# Side-chain swaps in a minibinder for a Fusobacterium YjcQ protein

The starting design was a 74-residue minibinder that lay with its first and third helices against the target, a YjcQ family protein from Fusobacterium. Nothing here was measured at the bench: structures and binding effects alike were computed.

Target sequence: MKDYFVSMYQILKLIEYCSHQDRFDYSLFEEDNLQISDKELKIILKNILNEELITGIILFPNLDGFKAVSPQLTTKGYEYLAENSSMKKAYKIAKEIKGWFPGF

Starting binder: SEEELEMLEGFITVFKVILKDQKRKAEEKGETEIAAAIEDALQTIDNTPVEDLSYDDFLYMYKRLQKVVKRVRQ

The two are predicted to dock like this:
């Protein structure tokens, strides 16, 4: 089983990346890209939303999947990336990259 | 440690997803030199064992890609 915090990092960073693109590309979240199943993705997104780390993601109540409506990381989401001990080192380097690839 | 390696692998996975998306966008714009530079970076990542990669390698790759983009779009 993939580590929860690794998956958490990946999903948060992709949402951040997508928030700086012209449109939200759902295909970036497919299992072949992230090695996260649709069921695992829904669970992690639910936790992210419950912790108020993002806005603009609406989970379907009965289907796997979600709707993106101008999604963004909240201030709490950015603080979570910066301060979580498991992902802090990765996020610190990604911040230095940010200038050309929004969301790194 | 095993935990640090897992996080690095997770970082690499997202880094590659974003590079592939940027390559596709460069191709759509006809920016073939940018797309080729991104493909070279992707192949370098794929051909390097993860234990030989570090976060600094990705910062270096980013800076080289940034130079190509600035030169082409200038």

On the binder's first helix, M7 and F11 covered a largely nonpolar patch around target Y9 and A90, while D21 and Q22 hydrogen-bonded to target Y17. On the third helix, Y55, L59, Y62 and Q66 followed the target from K89 to F101. At each step, a script made a few swaps in the running best, initially this design, and the variant was compared with it.

## Step 1: E6K+M7L+Y55L

Binder E6 sat near the like-charged target D3. Binder M7 touched target V6, Y9, S86, M87 and A90, and binder Y55 touched target K89, A90 and I93.

The predicted effect was strongly negative, and the variant could not be placed reliably. Leucine lacks methionine's reach and tyrosine's broad face, so it may have covered the patch poorly.

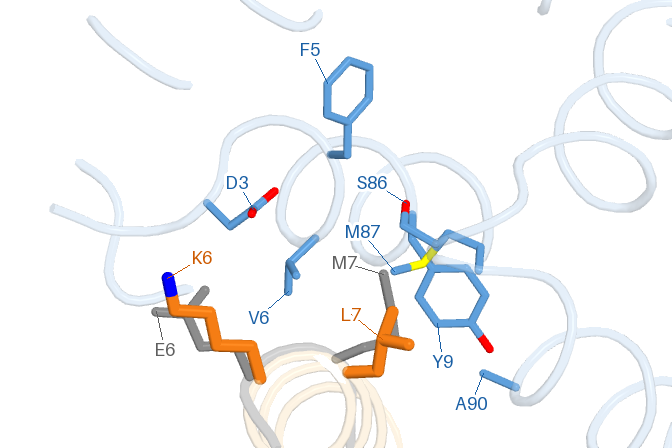
M7L and E6K near target D3, V6, Y9 and M87, with old side chains gray, new ones orange and target residues blue. The close-ups each come from a single predicted structure, whose polar contacts are dashed; the text follows the consensus of the predictions, so the two can differ.

## Step 2: V14F+I18T+Y55F

Binder V14 rested against target Q10, binder I18 against target Y17 and F101, and binder Y55 against the target helix around A90.

This variant ranked far lower, with no dependable binding mode. Phenylalanine may have crowded position 14, or threonine may have been too polar for the aromatic neighbors of position 18.

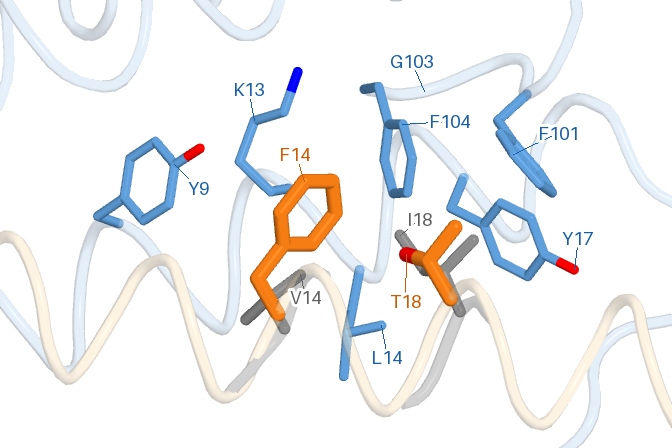
V14F and I18T overlaid on the earlier pose, near target K13, Y17 and F101.

## Step 3: E6M+Q22L+V69T

Binder E6 lay near target D3, while binder Q22 hydrogen-bonded to target Y17 and touched F101. Binder V69 had no lasting target contact.

The swaps were predicted to be strongly deleterious, leaving the pose uncertain. Leucine cannot form glutamine's side-chain hydrogen bond, which was one possible cost.

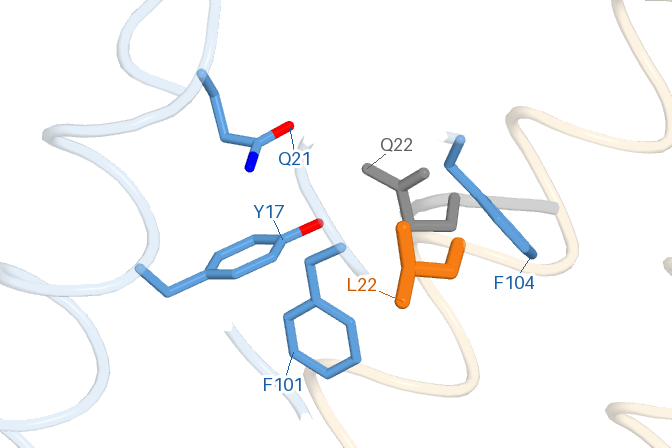
Q22L beside target Y17, Q21 and F101.

## Step 4: D21S+L65I

Binder D21 hydrogen-bonded to target Y17, touched L28 and sat near the like-charged D25. Binder L65 made no steady contact with the target.

The pair ranked far lower and gave no trustworthy pose. Serine removed a repulsion but may have been too short to reach target Y17; isoleucine could also have disturbed the binder's own packing.

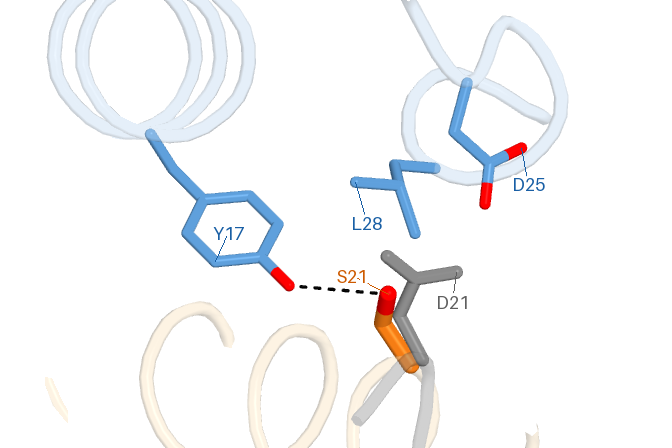
D21S with target Y17, D25 and L28.

## Step 5: E6K+T13I

Binder E6 still faced target D3, and binder T13 leaned on target L34.

The predicted effect was positive, and this became the running best. Binder I13 kept target L34 and added Q10 and Q35, while binder K6 only grazed target V6. The backbone hydrogen bond from binder G10 to target Q10 disappeared. Fuller nonpolar packing, relief of charge repulsion or both could explain the gain.

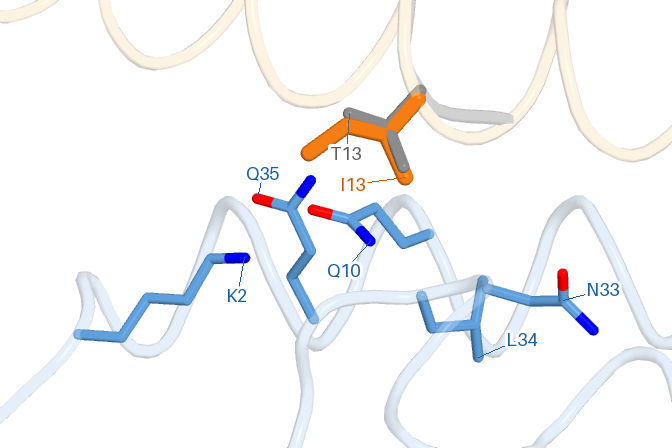
T13I among target Q10, L34 and Q35.

## Step 6: I18F+Y62W

Binder I18 now touched target Y17 and F104. Binder Y62 lay against target I97, W100 and F101 and hydrogen-bonded to their backbone.

The variant ranked far below the running best, and its placement was unresolved. Both swaps added bulk near the target's aromatic loop, perhaps more than would fit.

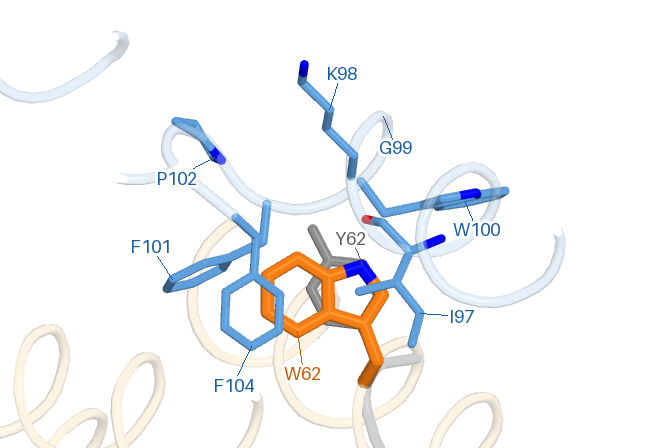
Y62W overlaid on the earlier pose, near target I97, W100 and F101.

## Step 7: F15L+Y62F

Binder F15 touched target I97, as did binder Y62, whose hydrogen bonds reached the adjoining backbone.

Here the predicted effect was strongly negative. Binder L15 met target F104 instead, and binder F62 kept target I97 and W100 but made no hydrogen bonds. Binder I13 lost target Q10 and Q35, and new contacts elsewhere, including some with target K89, apparently did not compensate.

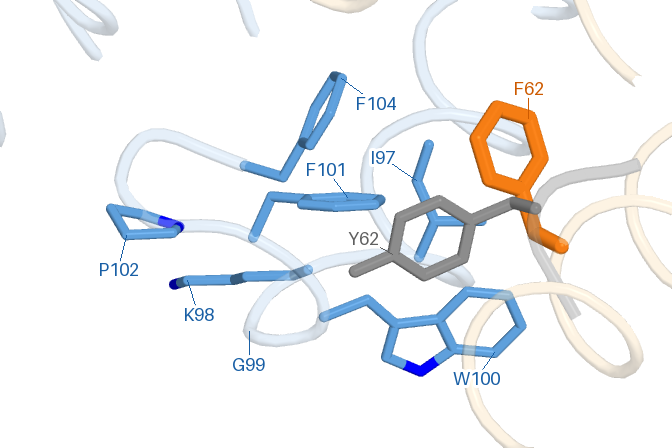
Y62F against target I97, W100 and F101.

## Step 8: G10A+I18F

Binder G10 only brushed target V6 and Q10, while binder I18 touched target Y17 and F104.

These swaps were predicted to be strongly deleterious, and no reliable pose emerged. With I18F now in two much weaker predictions, crowding there seemed plausible, though it was never tested alone.

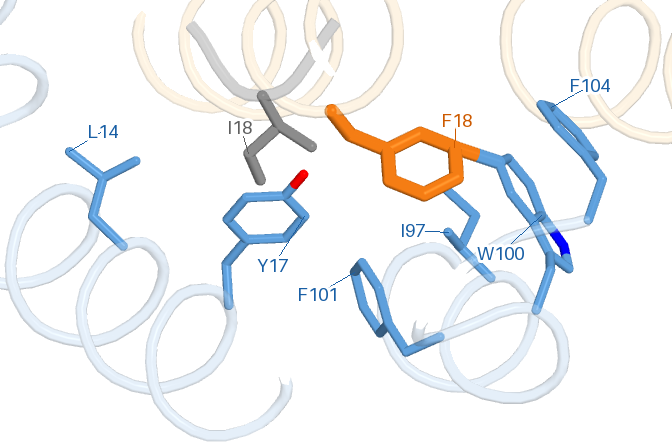
I18F near target Y17, F101 and F104.

## Step 9: F11H+L19K+F58T

Binder F11 nestled among target Y9, A90, I93 and A94. Binder L19 had no steady target contact, and binder F58 grazed target I97.

The variant ranked lower, and its pose shifted. Binder H11 hydrogen-bonded to target Y9 but lost the other partners, while binder K19 and T58 only skimmed target F104 and I93, respectively. Binder Q22 lost its hydrogen bond to target Y17. A polar ring probably suited the greasy patch less well.

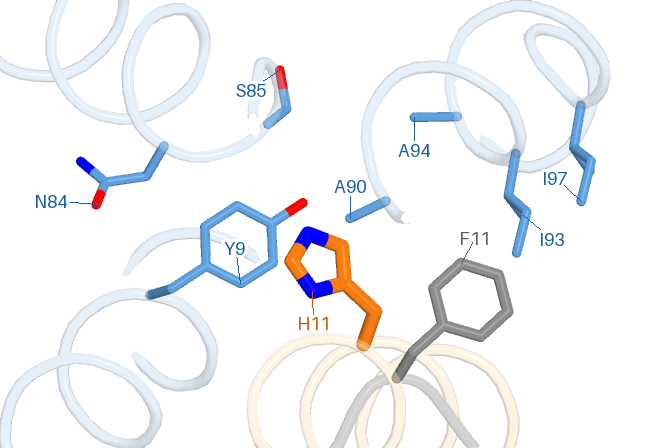
F11H beside target Y9, A90, I93 and A94.

## Step 10: I13T+I18P+L53Q

Binder I13 touched target Q10, L34 and Q35, and binder I18 touched target Y17 and F104. Binder L53, in a loop, had no regular target partner.

The predicted effect was strongly negative, with the pose left in doubt. Besides undoing the isoleucine at 13, the swaps put a proline into the first helix, where it likely disrupted backbone hydrogen bonding.

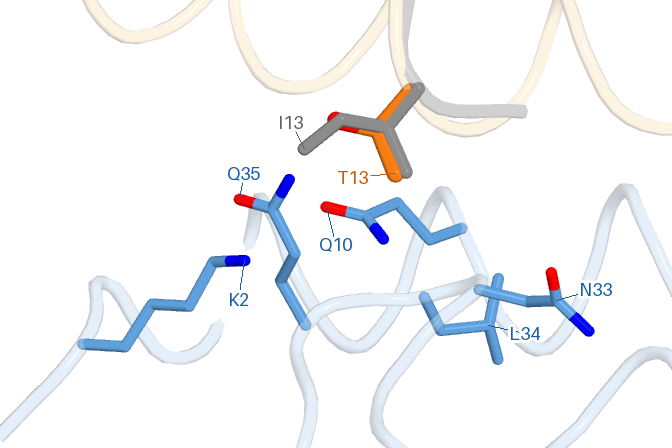
I13T overlaid on the earlier pose, near target Q10, L34 and Q35.

## Step 11: G10W+F58D

Both old binder residues made only glancing contacts, G10 with target V6 and Q10, and F58 with target I97.

The pair ranked far lower and could not be positioned with confidence. Tryptophan may not have fitted where glycine sat, and aspartate may have put a charge in nonpolar surroundings.

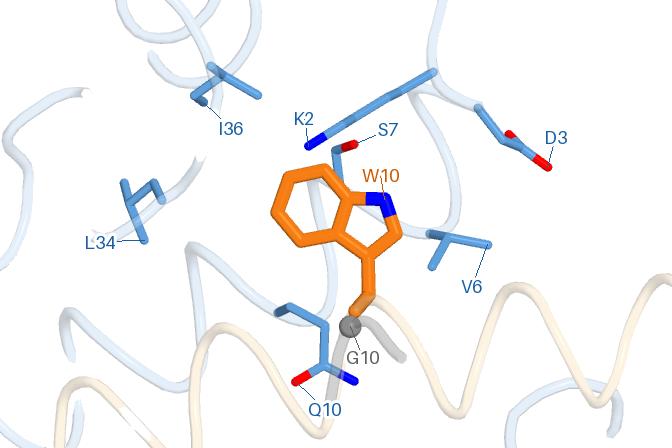
G10W near target V6, Q10 and L34.

## Step 12: I13L+Y55N

Binder I13 spanned target Q10, L34 and Q35, and binder Y55 covered target K89, A90 and I93.

The combination was predicted to be strongly deleterious. Binder L13 retained only target Q35, and binder N55 only target I93. Despite a few gains elsewhere, thinner packing at both sites was a likely cause. Leucine and isoleucine are isomers, but their different branching may matter here.

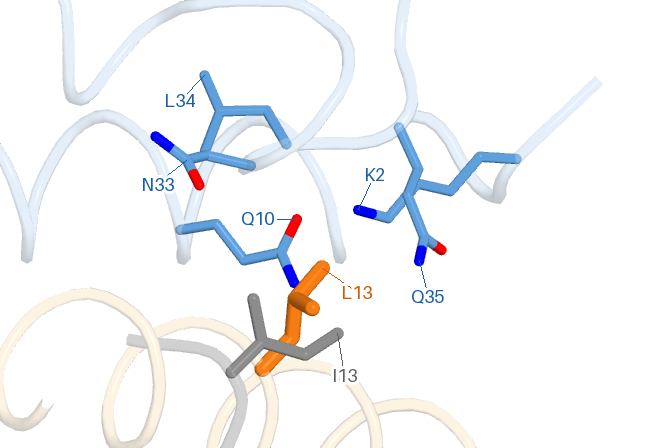
I13L with target Q10, L34 and Q35.

## Step 13: F11N+F15Y

Binder F11 filled the patch formed by target Y9, A90, I93 and A94, and binder F15 touched target I97.

The predicted effect was negative. Binder N11 kept only target Y9, binder Y15 just brushed target F101, and binder I13 lost target Q10 and Q35. As with histidine, a polar residue at 11 left the nonpolar patch, which may explain the drop.

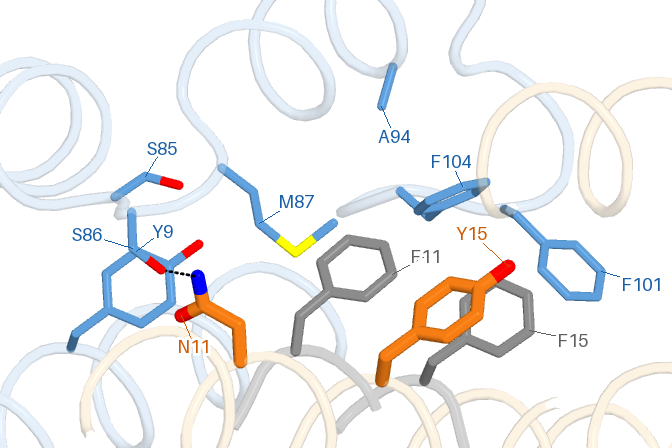
F11N and F15Y near target Y9, A94 and F101.

## Step 14: K6E+F15Y+Y62N

Binder K6 grazed target V6, and binder F15 touched target I97. Binder Y62 contacted and hydrogen-bonded to target I97, W100 and F101.

This variant ranked higher and took over as the running best. Binder Y15 touched target I97 and F104, binder N62 kept only target I97, and binder I38, L65 and V69 all gained contact with target W100. The smaller residue at 62 may have let that tryptophan settle against them. The gain came even though binder E6 again sat near target D3.

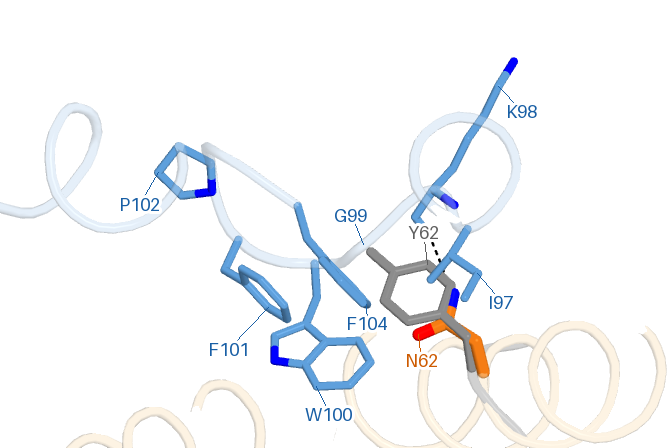
Y62N beside target I97, W100 and F101.

## Step 15: G10A+I13S+Q66M

Binder G10 brushed target V6 and Q10, binder I13 touched target Q10, L34 and Q35, and binder Q66 hydrogen-bonded to the backbone of target K98.

The swaps were predicted to be strongly deleterious. Binder A10 pressed against target V6 and Q10, and binder S13 hydrogen-bonded to target Q10 and the N33 backbone. Binder M66 touched target W100 without the bond to K98, and binder F11 traded target Y9 for I97. The new hydrogen bonds perhaps could not repay the lost packing.

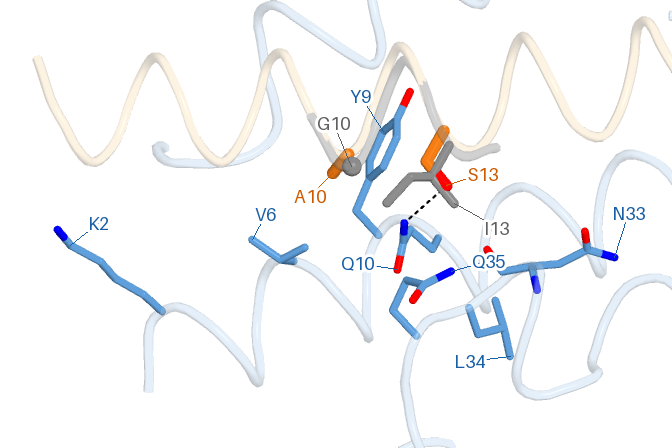
I13S and G10A near target V6, Q10 and N33.

## Step 16: G10H+F11V+N62E

Binder G10 lay lightly against target V6 and Q10, binder F11 occupied the patch by target Y9, and binder N62 touched target I97.

The variant ranked far lower, with no credible pose. Added bulk at 10, lost bulk at 11 or a new charge at 62 could each have contributed.

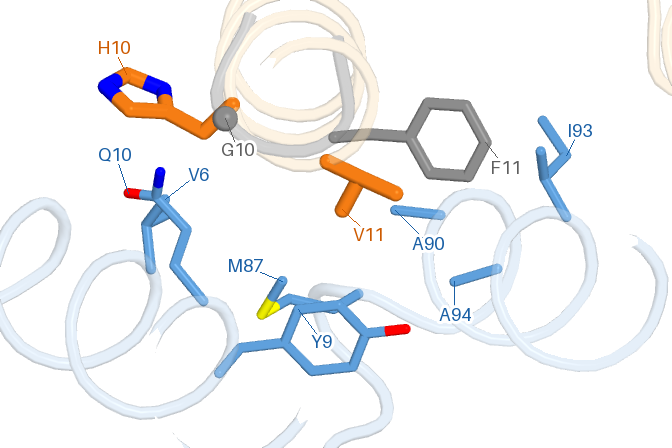
F11V and G10H near target Y9, Q10 and A90.

## Step 17: L19N+F58L

Binder L19 made slight contact with target W100, as binder F58 did with target I97.

The pair was predicted to be beneficial and was carried forward. Binder N19 skimmed target W100 and F104, binder L58 had no steady target contact, and binder F11 gained target I97. Leucine may have made room for that contact, but these small changes did not clearly explain the result.

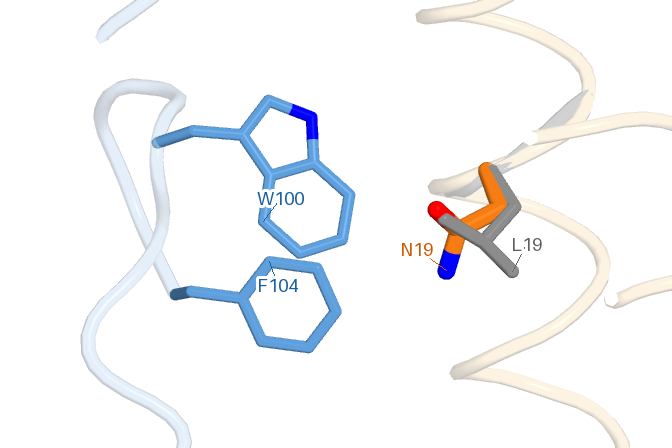
L19N next to target W100 and F104.

## Step 18: Y15F+N19L+N62Y

Binder Y15 touched target I97 and F104, and binder N19 skimmed target W100 and F104. Binder N62 touched target I97 and by now hydrogen-bonded to its backbone.

Restoring these starting residues had a strongly negative predicted effect. Binder F15 only grazed target I97, binder L19 lost steady contact, and binder L59 lost target I93. Binder Y62 touched target I97, W100 and F101 and hydrogen-bonded to the G99 and W100 backbone. The replaced trio seemed to matter as a group, and richer contacts at 62 did not make up for it.

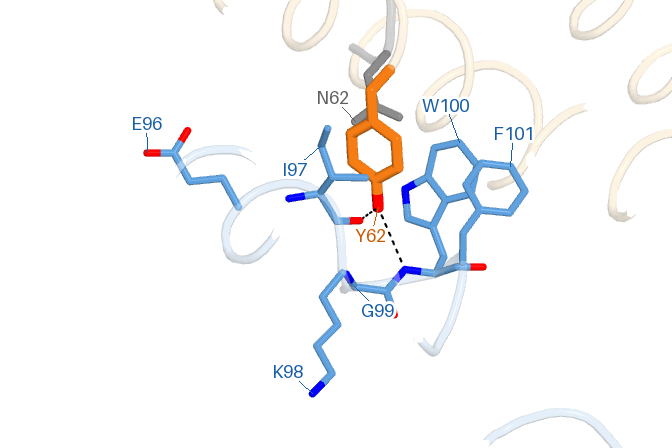
N62Y against target I97, G99, W100 and F101.

## The final design

The overall best came from step 17 and carried T13I+F15Y+L19N+F58L+Y62N. It ranked far higher than the start, with a confidently predicted interface.

Final binder: SEEELEMLEGFIIVYKVINKDQKRKAEEKGETEIAAAIEDALQTIDNTPVEDLSYDDLLYMNKRLQKVVKRVRQ

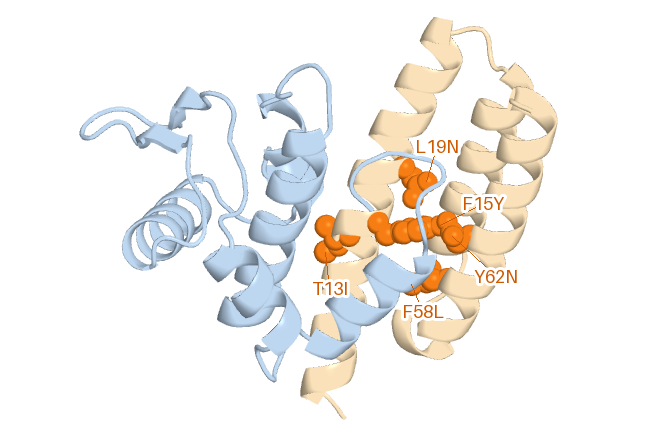
The final complex, target pale blue and binder pale orange, with side chains that differ from the start as orange spheres.

## What this target wants

Since swaps always came in groups, preferences at single positions are inferences. The predictions favored broad hydrophobic coverage of the target patch around Y9, A90 and I93, supplied by binder M7, F11 and Y55. They also favored isoleucine at binder position 13, against target L34, and compact nonpolar side chains at 14, 17 and 18.

Around target I97, W100 and F104, the favored binder combination was Y15, N19, L58 and N62, with L59 and V69 adding packing. The final model kept hydrogen bonds from binder D21 and Q22 to target Y17, binder K25 to target Q21, and binder Q66 to the target K98 backbone, plus a salt bridge from binder R24 to target D25. The like charges of binder E6 and target D3 appeared tolerable.

The predictions argued against anything larger than glycine at binder position 10, polar or smaller residues at 11, a ring or proline at 18, and exchanging nonpolar packing for an extra hydrogen bond.